User: Which surface of the target does this antibody Fv cover? The target is a DUF2508 domain-containing protein from Lactococcus.

Target sequence: MSRQEENQKRREYSDRLRQHIASRLNLPECQELRLKIDCLCSRHYAPDSEEARQYIEKAKNYNVKRRLHFIRLYQKRYDELLYKGWEG

Starting Fv: VH: QITLKESGPTLVKPTQTLTLTCTVSGFSLTKYGVHWIRQPPGKALEWLGVIAWDDDKYYNAAFMSRLTITKDNSKNQVVLTMNNMDPVDTATYYCARDAGPRPVFAYWGQGTLVTVSS VL: DIQMTQSPSSLSASVGDRVTITCKASQDIIIKLAWYQQKPGKAPKLLIYDALLLHTGVPDRFSGSGYGTDFTFTISSLQPEDIATYFCQQGMDDPLTFGQGTKLEIK

Predicted starting complex, target first:
């Protein structure tokens, strides 16, 4: 396989992965998890919804260890949902 | 239209205190946080800290011993105070608004170069 | 602190080329990665957030991909106005940290 063919295959793989993830970002469960992660990561930013406000208020009441625990918990589920069905 | 503009002295002597003011327009300081970020010439951006929509403050630990961020919501002003300046603190200083619940910066001031030298 | 390492440090390409820049995080940041464009003497401009989403008004020749610690920024067909320094920023945890930048020039 030539270097040119290998580079094309790598580009095509990356494009397919990007498209797969993009198609899943709009799923309701993915949108909900992204909101929760955003609110816990950005607890010093003003909320743009009542749900966001509630999660930001929770983040202010968490110590650093607990905040990171929930971010990682939601991250794990988000990973599972984004890569569901991916064969690569 | 959302704007931010940094103002203050452009030359500071070593050991002196730097005071910069960010004047904002087009949004409320009670709804968005304002961050201070600096860029030494030819080097990466460094996040200094934020004063949040609800007046909480978060500082980069590397600077927190000499850094204070305050604001006046009615004057649309955010003030950076940095004590004990050193020539290594020479940088362009930016204020920037966050993008709502995301820790990204869609709106920046033009920046002001602060030179620290004798 | 989460360290962001970009490669390459500089890049020279021709108009119409596909350009790729990479960013590696020292810790898992999921998709909490943004890409910025900065021209000399100007403030940074947000291009991409959450690893792959285009900020409002950004041309679709710009794209991003990646997950976890390894991220890629791509310009599908380089234009003369794309000469700038590009850098990534993690939004996972304080202090927010930035890559050192990649200077992009036209051959």
């Amino acid at each position: 396989m030539s270097r040119q063919e290998e580079n094309q295959k790598r580009r095509e793989y990356s494009d397919r992965l990007r498209q797969h993830i993009a198609s899943r970002l709009n799923l309701p469960e993915c949108q909900e998890l992204r909101l929760k992660i955003d609110c816990l990561c950005s607890r010093h930013y003003a909320p743009d919804s009542e749900e966001a406000r509630q999660y930001i208020e929770k983040a202010k009441n968490y110590n650093v260890k607990r905040r990171l625990h929930f971010i990682r918990l939601y991250q794990k589920r988000y990973d599972e949902l984004l890569y569901k069905g991916w064969e690569g | 239209q959302i704007t931010l503009k940094e103002s203050g002295p452009t030359l500071v002597k070593p050991t002196q205190t730097l005071t910069l003011t960010c004047t904002v327009s087009g949004f409320s300081l009670t709804k968005y946080g304002v961050h201070w970020i600096r860029q030494p010439p030819g080097k990466a951006l460094e996040w200094l800290g934020v004063i949040a929509w609800d007046d909480d403050k978060y500082y980069n630990a590397a600077f927190m011993s000499r850094l204070t961020i305050t604001k006046d919501n009615s004057k649309n002003q955010v003030v950076l105070t940095m004590n004990n300046m050193d020539p290594v603190d020479t940088a362009t200083y930016y204020c920037a608004r966050d993008a709502g619940p995301r820790p990204v910066f869609a709106y920046w001031g033009q920046g002001t170069l602060v030179t620290v030298s004798s | 602190d989460i360290q962001m390492t970009q490669s390459p440090s500089s890049l020279s390409a021709s108009v119409g080329d596909r350009v790729t820049i990479t960013c590696k995080a020292s810790q898992d940041i999921i998709i909490k990665l943004a890409w910025y464009q900065q021209k000399p003497g100007k403030a940074p401009k947000l291009l991409i957030y959450d690893a792959l989403l285009l900020h409002t008004g950004v041309p679709d020749r710009f794209s991003g991909s990646g997950y976890g610690t390894d991220f890629t920024f791509t310009i599908s067909s380089l234009q003369p106005e794309d000469i700038a320094t590009y850098f990534c920023q993690q939004g996972m945890d304080d202090p927010l940290t930035f890559g050192q930048g990649t200077k992009l020039e036209i051959k």

Model: The heavy chain covers a target loop running from Ser42 to Asp48, while the light chain lies across neighboring helices that mix charged and nonpolar side chains. Numbering is sequential along each chain. Every structure and binding outcome here comes from computed models, not measurement.

User: The first step is heavy-chain W53L. That tryptophan rests against target Tyr45, Ala46 and Pro47 and hydrogen-bonds to the Tyr45 backbone. What happens?

Model: The predicted effect is negative, and the variant has no reliable modeled position. Leucine probably cannot replace the broad ring or its hydrogen-bond donor.

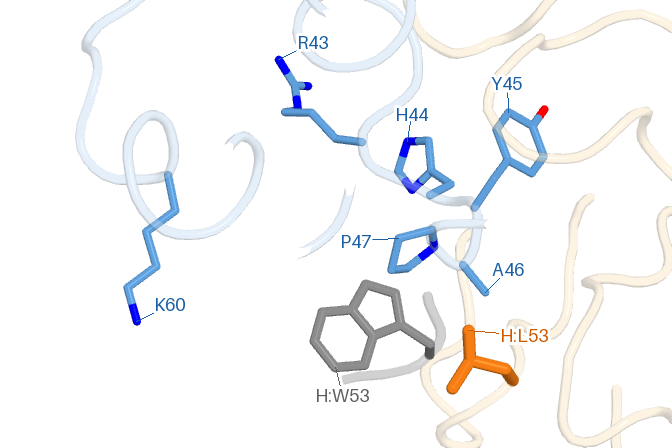
Heavy-chain W53L beside target Tyr45, Ala46 and Pro47, with the old side chain gray, the new one orange and target residues blue. Throughout, dashed lines are the polar contacts of just the one model drawn; the discussion ignores those that don't recur across predictions.

User: What about light-chain I30K, where the isoleucine touches target Gln75?

Model: This has a negative predicted effect. The complex is too uncertain to show new contacts, but a flexible, charged lysine may be a poor substitute for compact nonpolar packing.

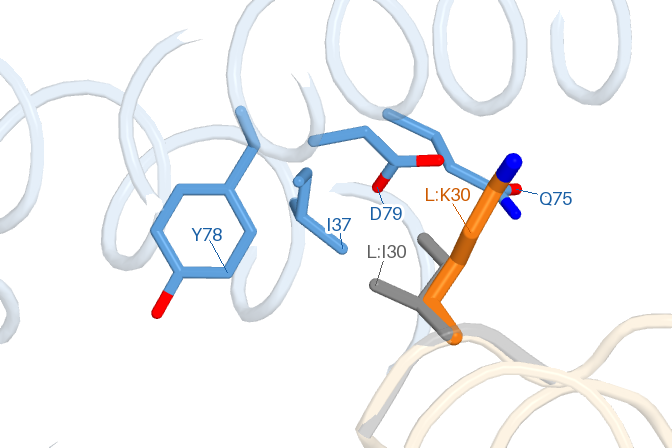
Light-chain I30K, overlaid on the earlier pose, near target Ile37, Gln75, Tyr78 and Asp79.

User: Light-chain Asp93 forms a salt bridge with target Arg67. What does D93T do?

Model: Predicted binding is essentially unchanged. Threonine hydrogen-bonds to the same arginine, and heavy-chain Gly33 gains a backbone hydrogen bond with target His44. These may offset the lost salt bridge. The substitution is not kept.

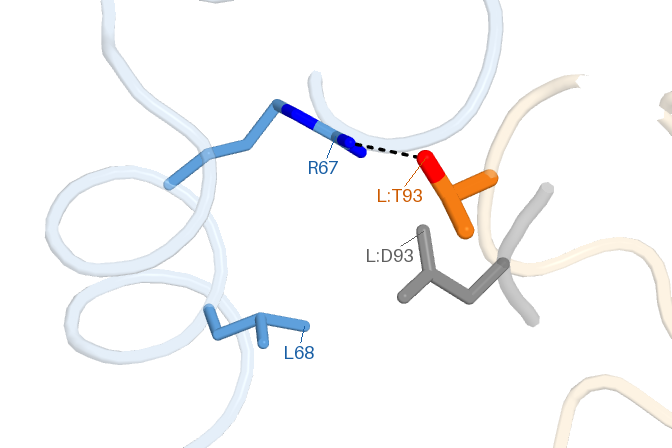
Light-chain D93T with target Arg67 and Leu68.

User: And light-chain D28G, at an aspartate with no lasting target contact?

Model: The predicted effect is neutral, plausibly because glycine makes none either. Elsewhere, light-chain Tyr67 meets target Gln75, while light-chain Leu52 leaves target Ile21. The starting Fv remains the best design so far.

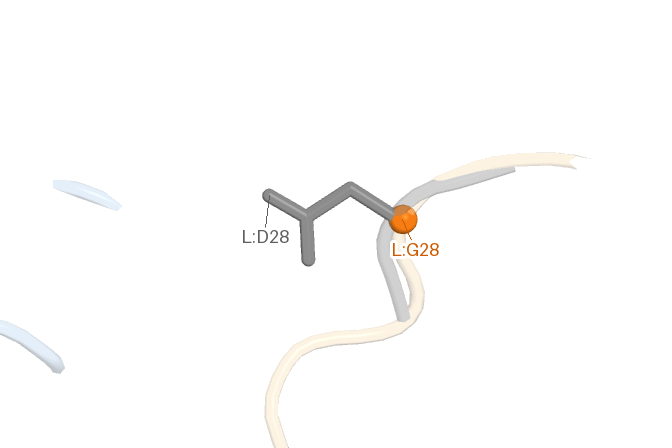
Light-chain D28G, with the old binder overlaid on the new pose and no target residue near enough to draw.

User: Heavy-chain Ala52 sits against target His44. How does A52H fare?

Model: The prediction is negative. No dependable arrangement emerges, so crowding is only an inference: a histidine ring may not fit where a methyl group meets the loop.

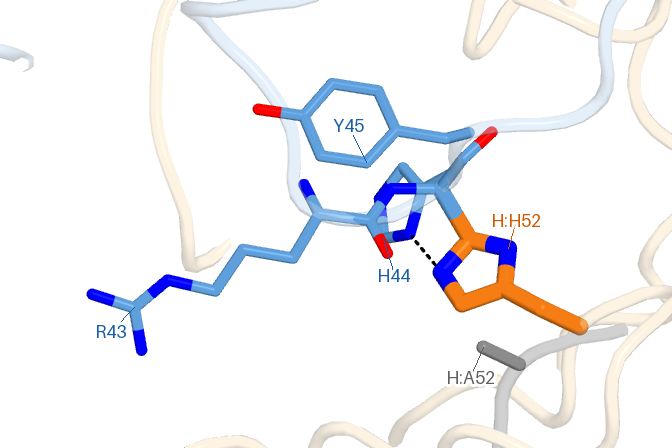
Heavy-chain A52H with target Arg43, His44 and Tyr45.

User: What about heavy-chain V104N/light-chain D28H? Neither original residue consistently touches the target.

Model: Together they leave predicted binding about level and are not adopted. Heavy-chain Pro103 now touches target Ser42, but neither new side chain engages the target, which may be why so little changes.

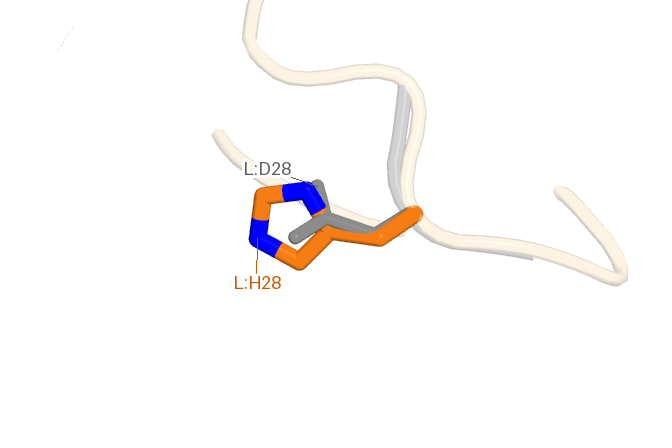
Light-chain D28H, with the old binder overlaid on the new pose and no target residue within drawing range.

User: Light-chain Met92 lies against target Ile71. What comes of M92L?

Model: The predicted effect is strongly positive, making this the best design so far. Leucine contacts both Leu68 and Ile71 on the target, and its branched, less flexible side chain probably fits that nonpolar helix patch more snugly. Heavy-chain Gly33 also gains a backbone hydrogen bond with target His44, and light-chain Asp60 a salt bridge with target Arg11. Leu92 is carried forward.

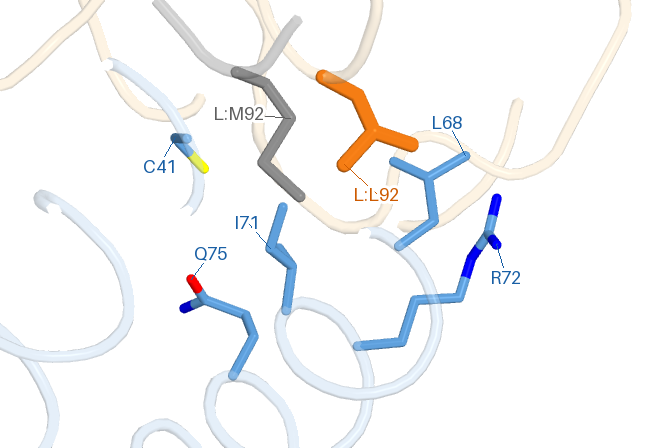
Light-chain M92L near target Leu68, Ile71 and Arg72.

User: In that design, heavy-chain Tyr58 leans on target Arg43 and His44. What does Y58D do?

Model: Its predicted effect is negative. Aspartate hydrogen-bonds to target His44, and heavy-chain Pro103 reaches target Cys41, but these apparently do not repay the loss of the aromatic surface. Tyrosine stays.

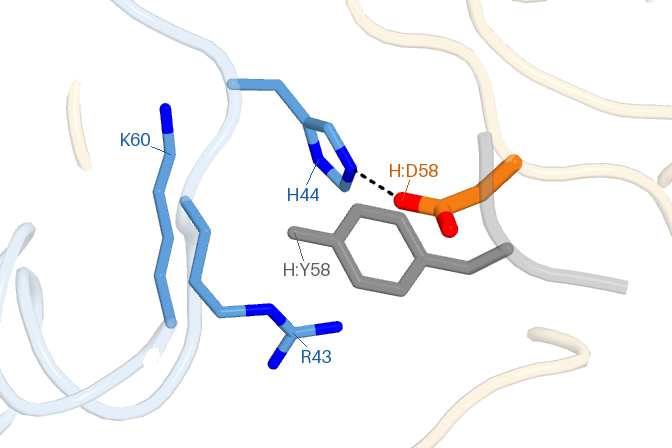
Heavy-chain Y58D with target Arg43, His44 and Lys60.

User: How about heavy-chain W53D/light-chain L92F? The tryptophan spans target His44 through Pro47, with hydrogen bonds to the loop backbone, and the leucine touches target Leu68 and Ile71.

Model: The pair is strongly negative in the prediction, with no trustworthy structure to inspect. Losing the tryptophan is a plausible cause given W53L, but phenylalanine could also be too bulky for its patch. This step cannot separate the two.

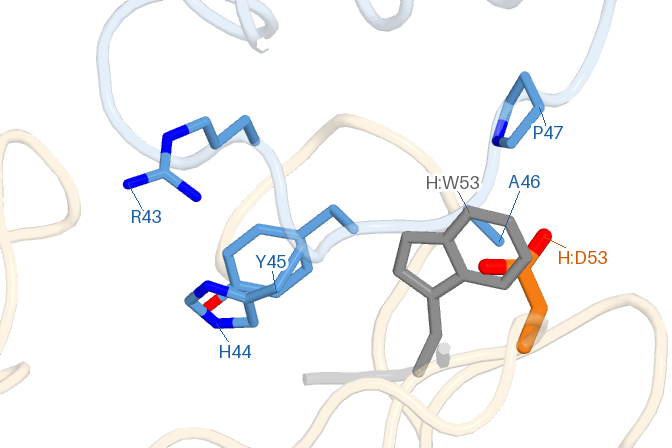
Heavy-chain W53D against the target loop from Arg43 to Pro47.

User: Consider heavy-chain R102L/light-chain D93Y. The arginine forms a salt bridge with target Asp38 but lies near the like-charged target Arg34, and the aspartate pairs with target Arg67.

Model: There is no appreciable predicted change, so neither is kept. Leucine only grazes target Asp38, and tyrosine settles against target Leu68. New packing and reduced repulsion may balance the lost salt bridges.

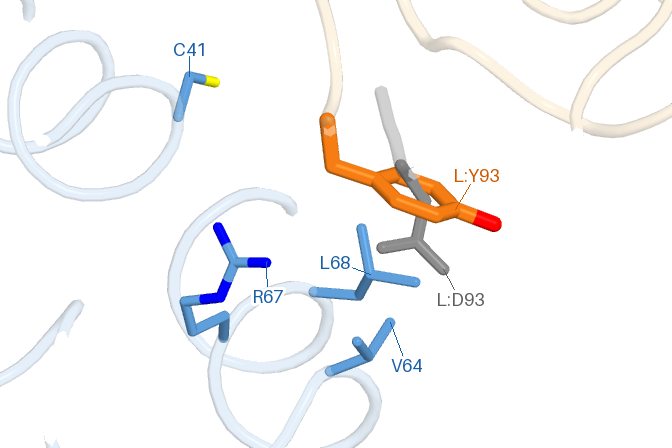
Light-chain D93Y near target Val64, Arg67 and Leu68.

User: What does heavy-chain A52H do now that light-chain Leu92 is present? The alanine still touches target His44.

Model: Here the predicted effect is strongly negative, again without a reliable placement. A loss in both backgrounds supports the idea that this position has little room.

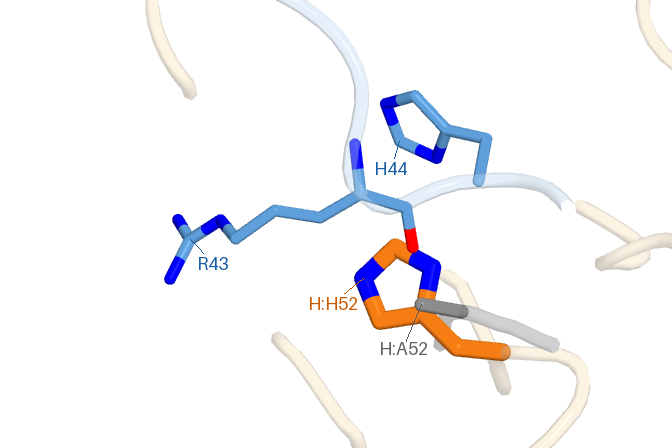
Heavy-chain A52H beside target Arg43 and His44.

User: Light-chain Lys32 contacts target Cys41 in the best design so far. What about K32A?

Model: A negative effect is predicted. Alanine makes no lasting contact, suggesting that it is too short to reach the helix. The heavy chain's contacts shift too: its Lys31 and Tyr32 meet target Tyr45, and Lys31 pairs with target Asp48, but its Trp53 loses the hydrogen bond to target Tyr45 and its Asp56 the salt bridge with target Lys60.

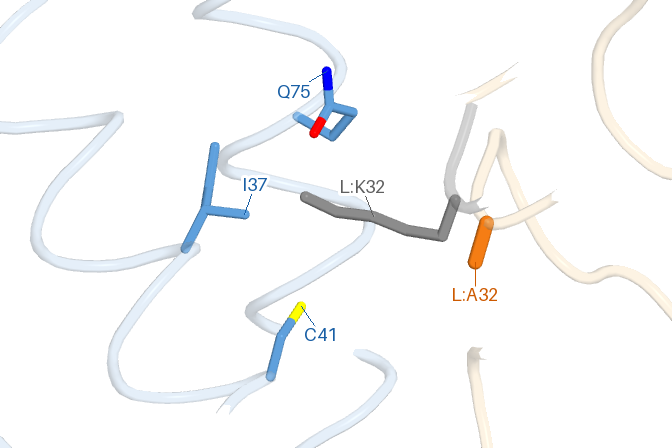
Light-chain K32A with target Ile37, Cys41 and Gln75.

User: And light-chain K32F/L53T? The lysine touches target Cys41, while the leucine has no steady partner.

Model: The predicted effect is positive, and both substitutions join the best design so far. Phenylalanine nestles among target Ile37, Cys41, Ile71 and Gln75, and the backbone of heavy-chain Gly100 gains a hydrogen bond to target Ser42. Threonine makes no steady contact. A ring filling a largely nonpolar space between helices is the likelier explanation, although neither substitution is tested alone.

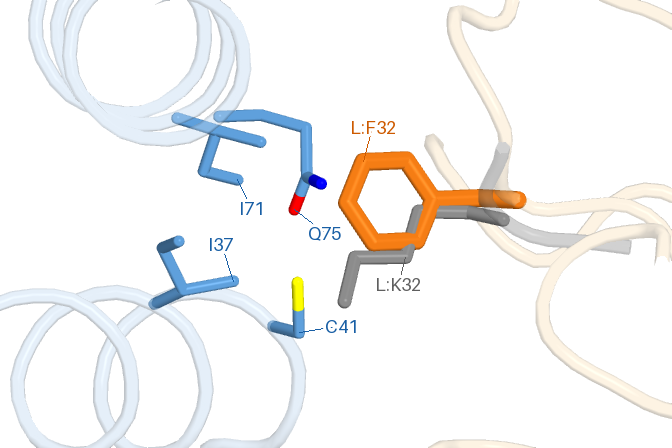
Light-chain K32F among target Ile37, Cys41, Ile71 and Gln75.

User: What follows from light-chain I30Q/L92M? The isoleucine now touches target Ile71, Arg72 and Gln75, and the leucine target Leu68 and Ile71.

Model: The prediction comes out negative. Glutamine touches target Arg72 and Gln75 and hydrogen-bonds to the Arg72 backbone, but misses Ile71. Methionine keeps leucine's partners and adds target Arg72. Undoing the favorable M92L probably costs something, as may the more polar residue at position 30, but their shares are unknown.

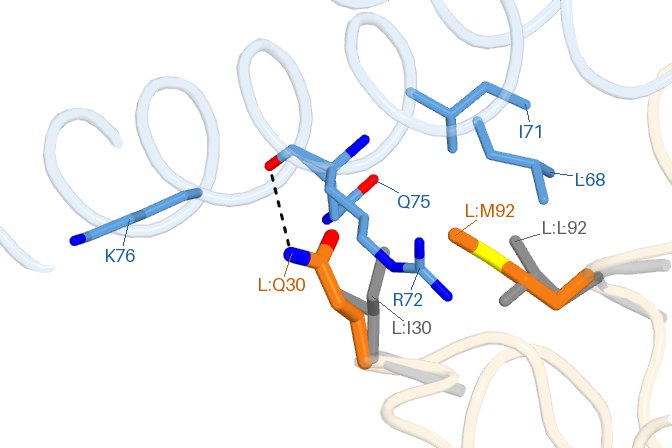
Light-chain I30Q/L92M near target Leu68, Ile71, Arg72 and Gln75.

User: What about heavy-chain R102K/light-chain I30L? The arginine pairs with target Asp38, touches Cys41 and lies near Arg34, and the isoleucine meets target Ile71, Arg72 and Gln75.

Model: This pair has a negative predicted effect. Lysine loses target Asp38 and Cys41 while staying near the positive Arg34. Leucine retains isoleucine's partners and adds target Lys76. Repulsion without a compensating salt bridge could explain the loss, though leucine's different shape may also matter.

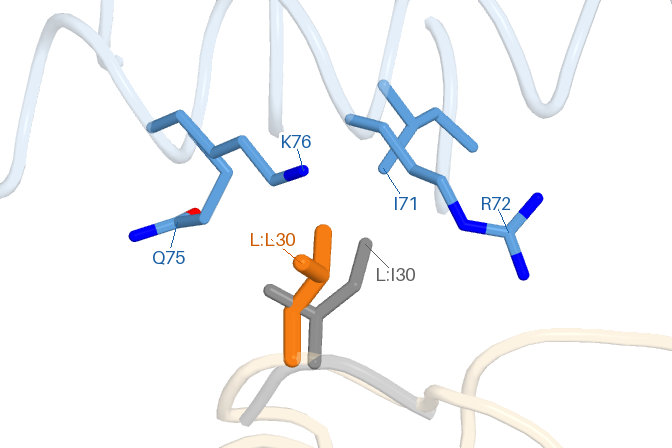
Light-chain I30L with target Ile71, Arg72, Gln75 and Lys76.

User: Which design is best overall?

Model: It is the Fv with light-chain K32F/L53T/M92L. Its predicted binding is far better than the starting design's, with moderate confidence in the modeled interface.

Final Fv: VH: QITLKESGPTLVKPTQTLTLTCTVSGFSLTKYGVHWIRQPPGKALEWLGVIAWDDDKYYNAAFMSRLTITKDNSKNQVVLTMNNMDPVDTATYYCARDAGPRPVFAYWGQGTLVTVSS VL: DIQMTQSPSSLSASVGDRVTITCKASQDIIIFLAWYQQKPGKAPKLLIYDALTLHTGVPDRFSGSGYGTDFTFTISSLQPEDIATYFCQQGLDDPLTFGQGTKLEIK

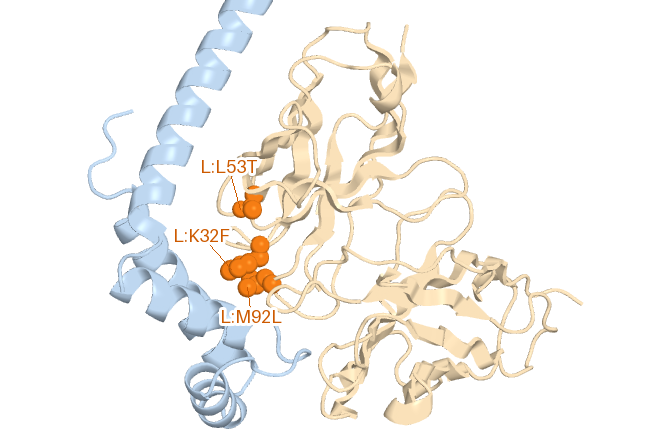
The whole final complex, with the target pale blue, the binder pale orange and side chains that differ from the start as orange spheres.

User: What does this target want from a binder?

Model: At the target loop around His44, the predictions favor a small heavy-chain Ala52 beside the aromatic heavy-chain Trp53 and Tyr58. On the helices they favor well-fitted nonpolar light-chain residues: Leu92 against target Leu68 and Ile71, probably Phe32 between target Ile37 and Ile71, and Ile30 beside target Gln75. Light-chain positions 28 and 93 appear more tolerant.

The predictions argue against enlarging heavy-chain Ala52, removing the rings at heavy-chain 53 or 58, placing lysine at light-chain 30, or trimming light-chain 32 to alanine. Less certainly, they disfavor a positive charge at heavy-chain 102 that sits near target Arg34 without reaching target Asp38.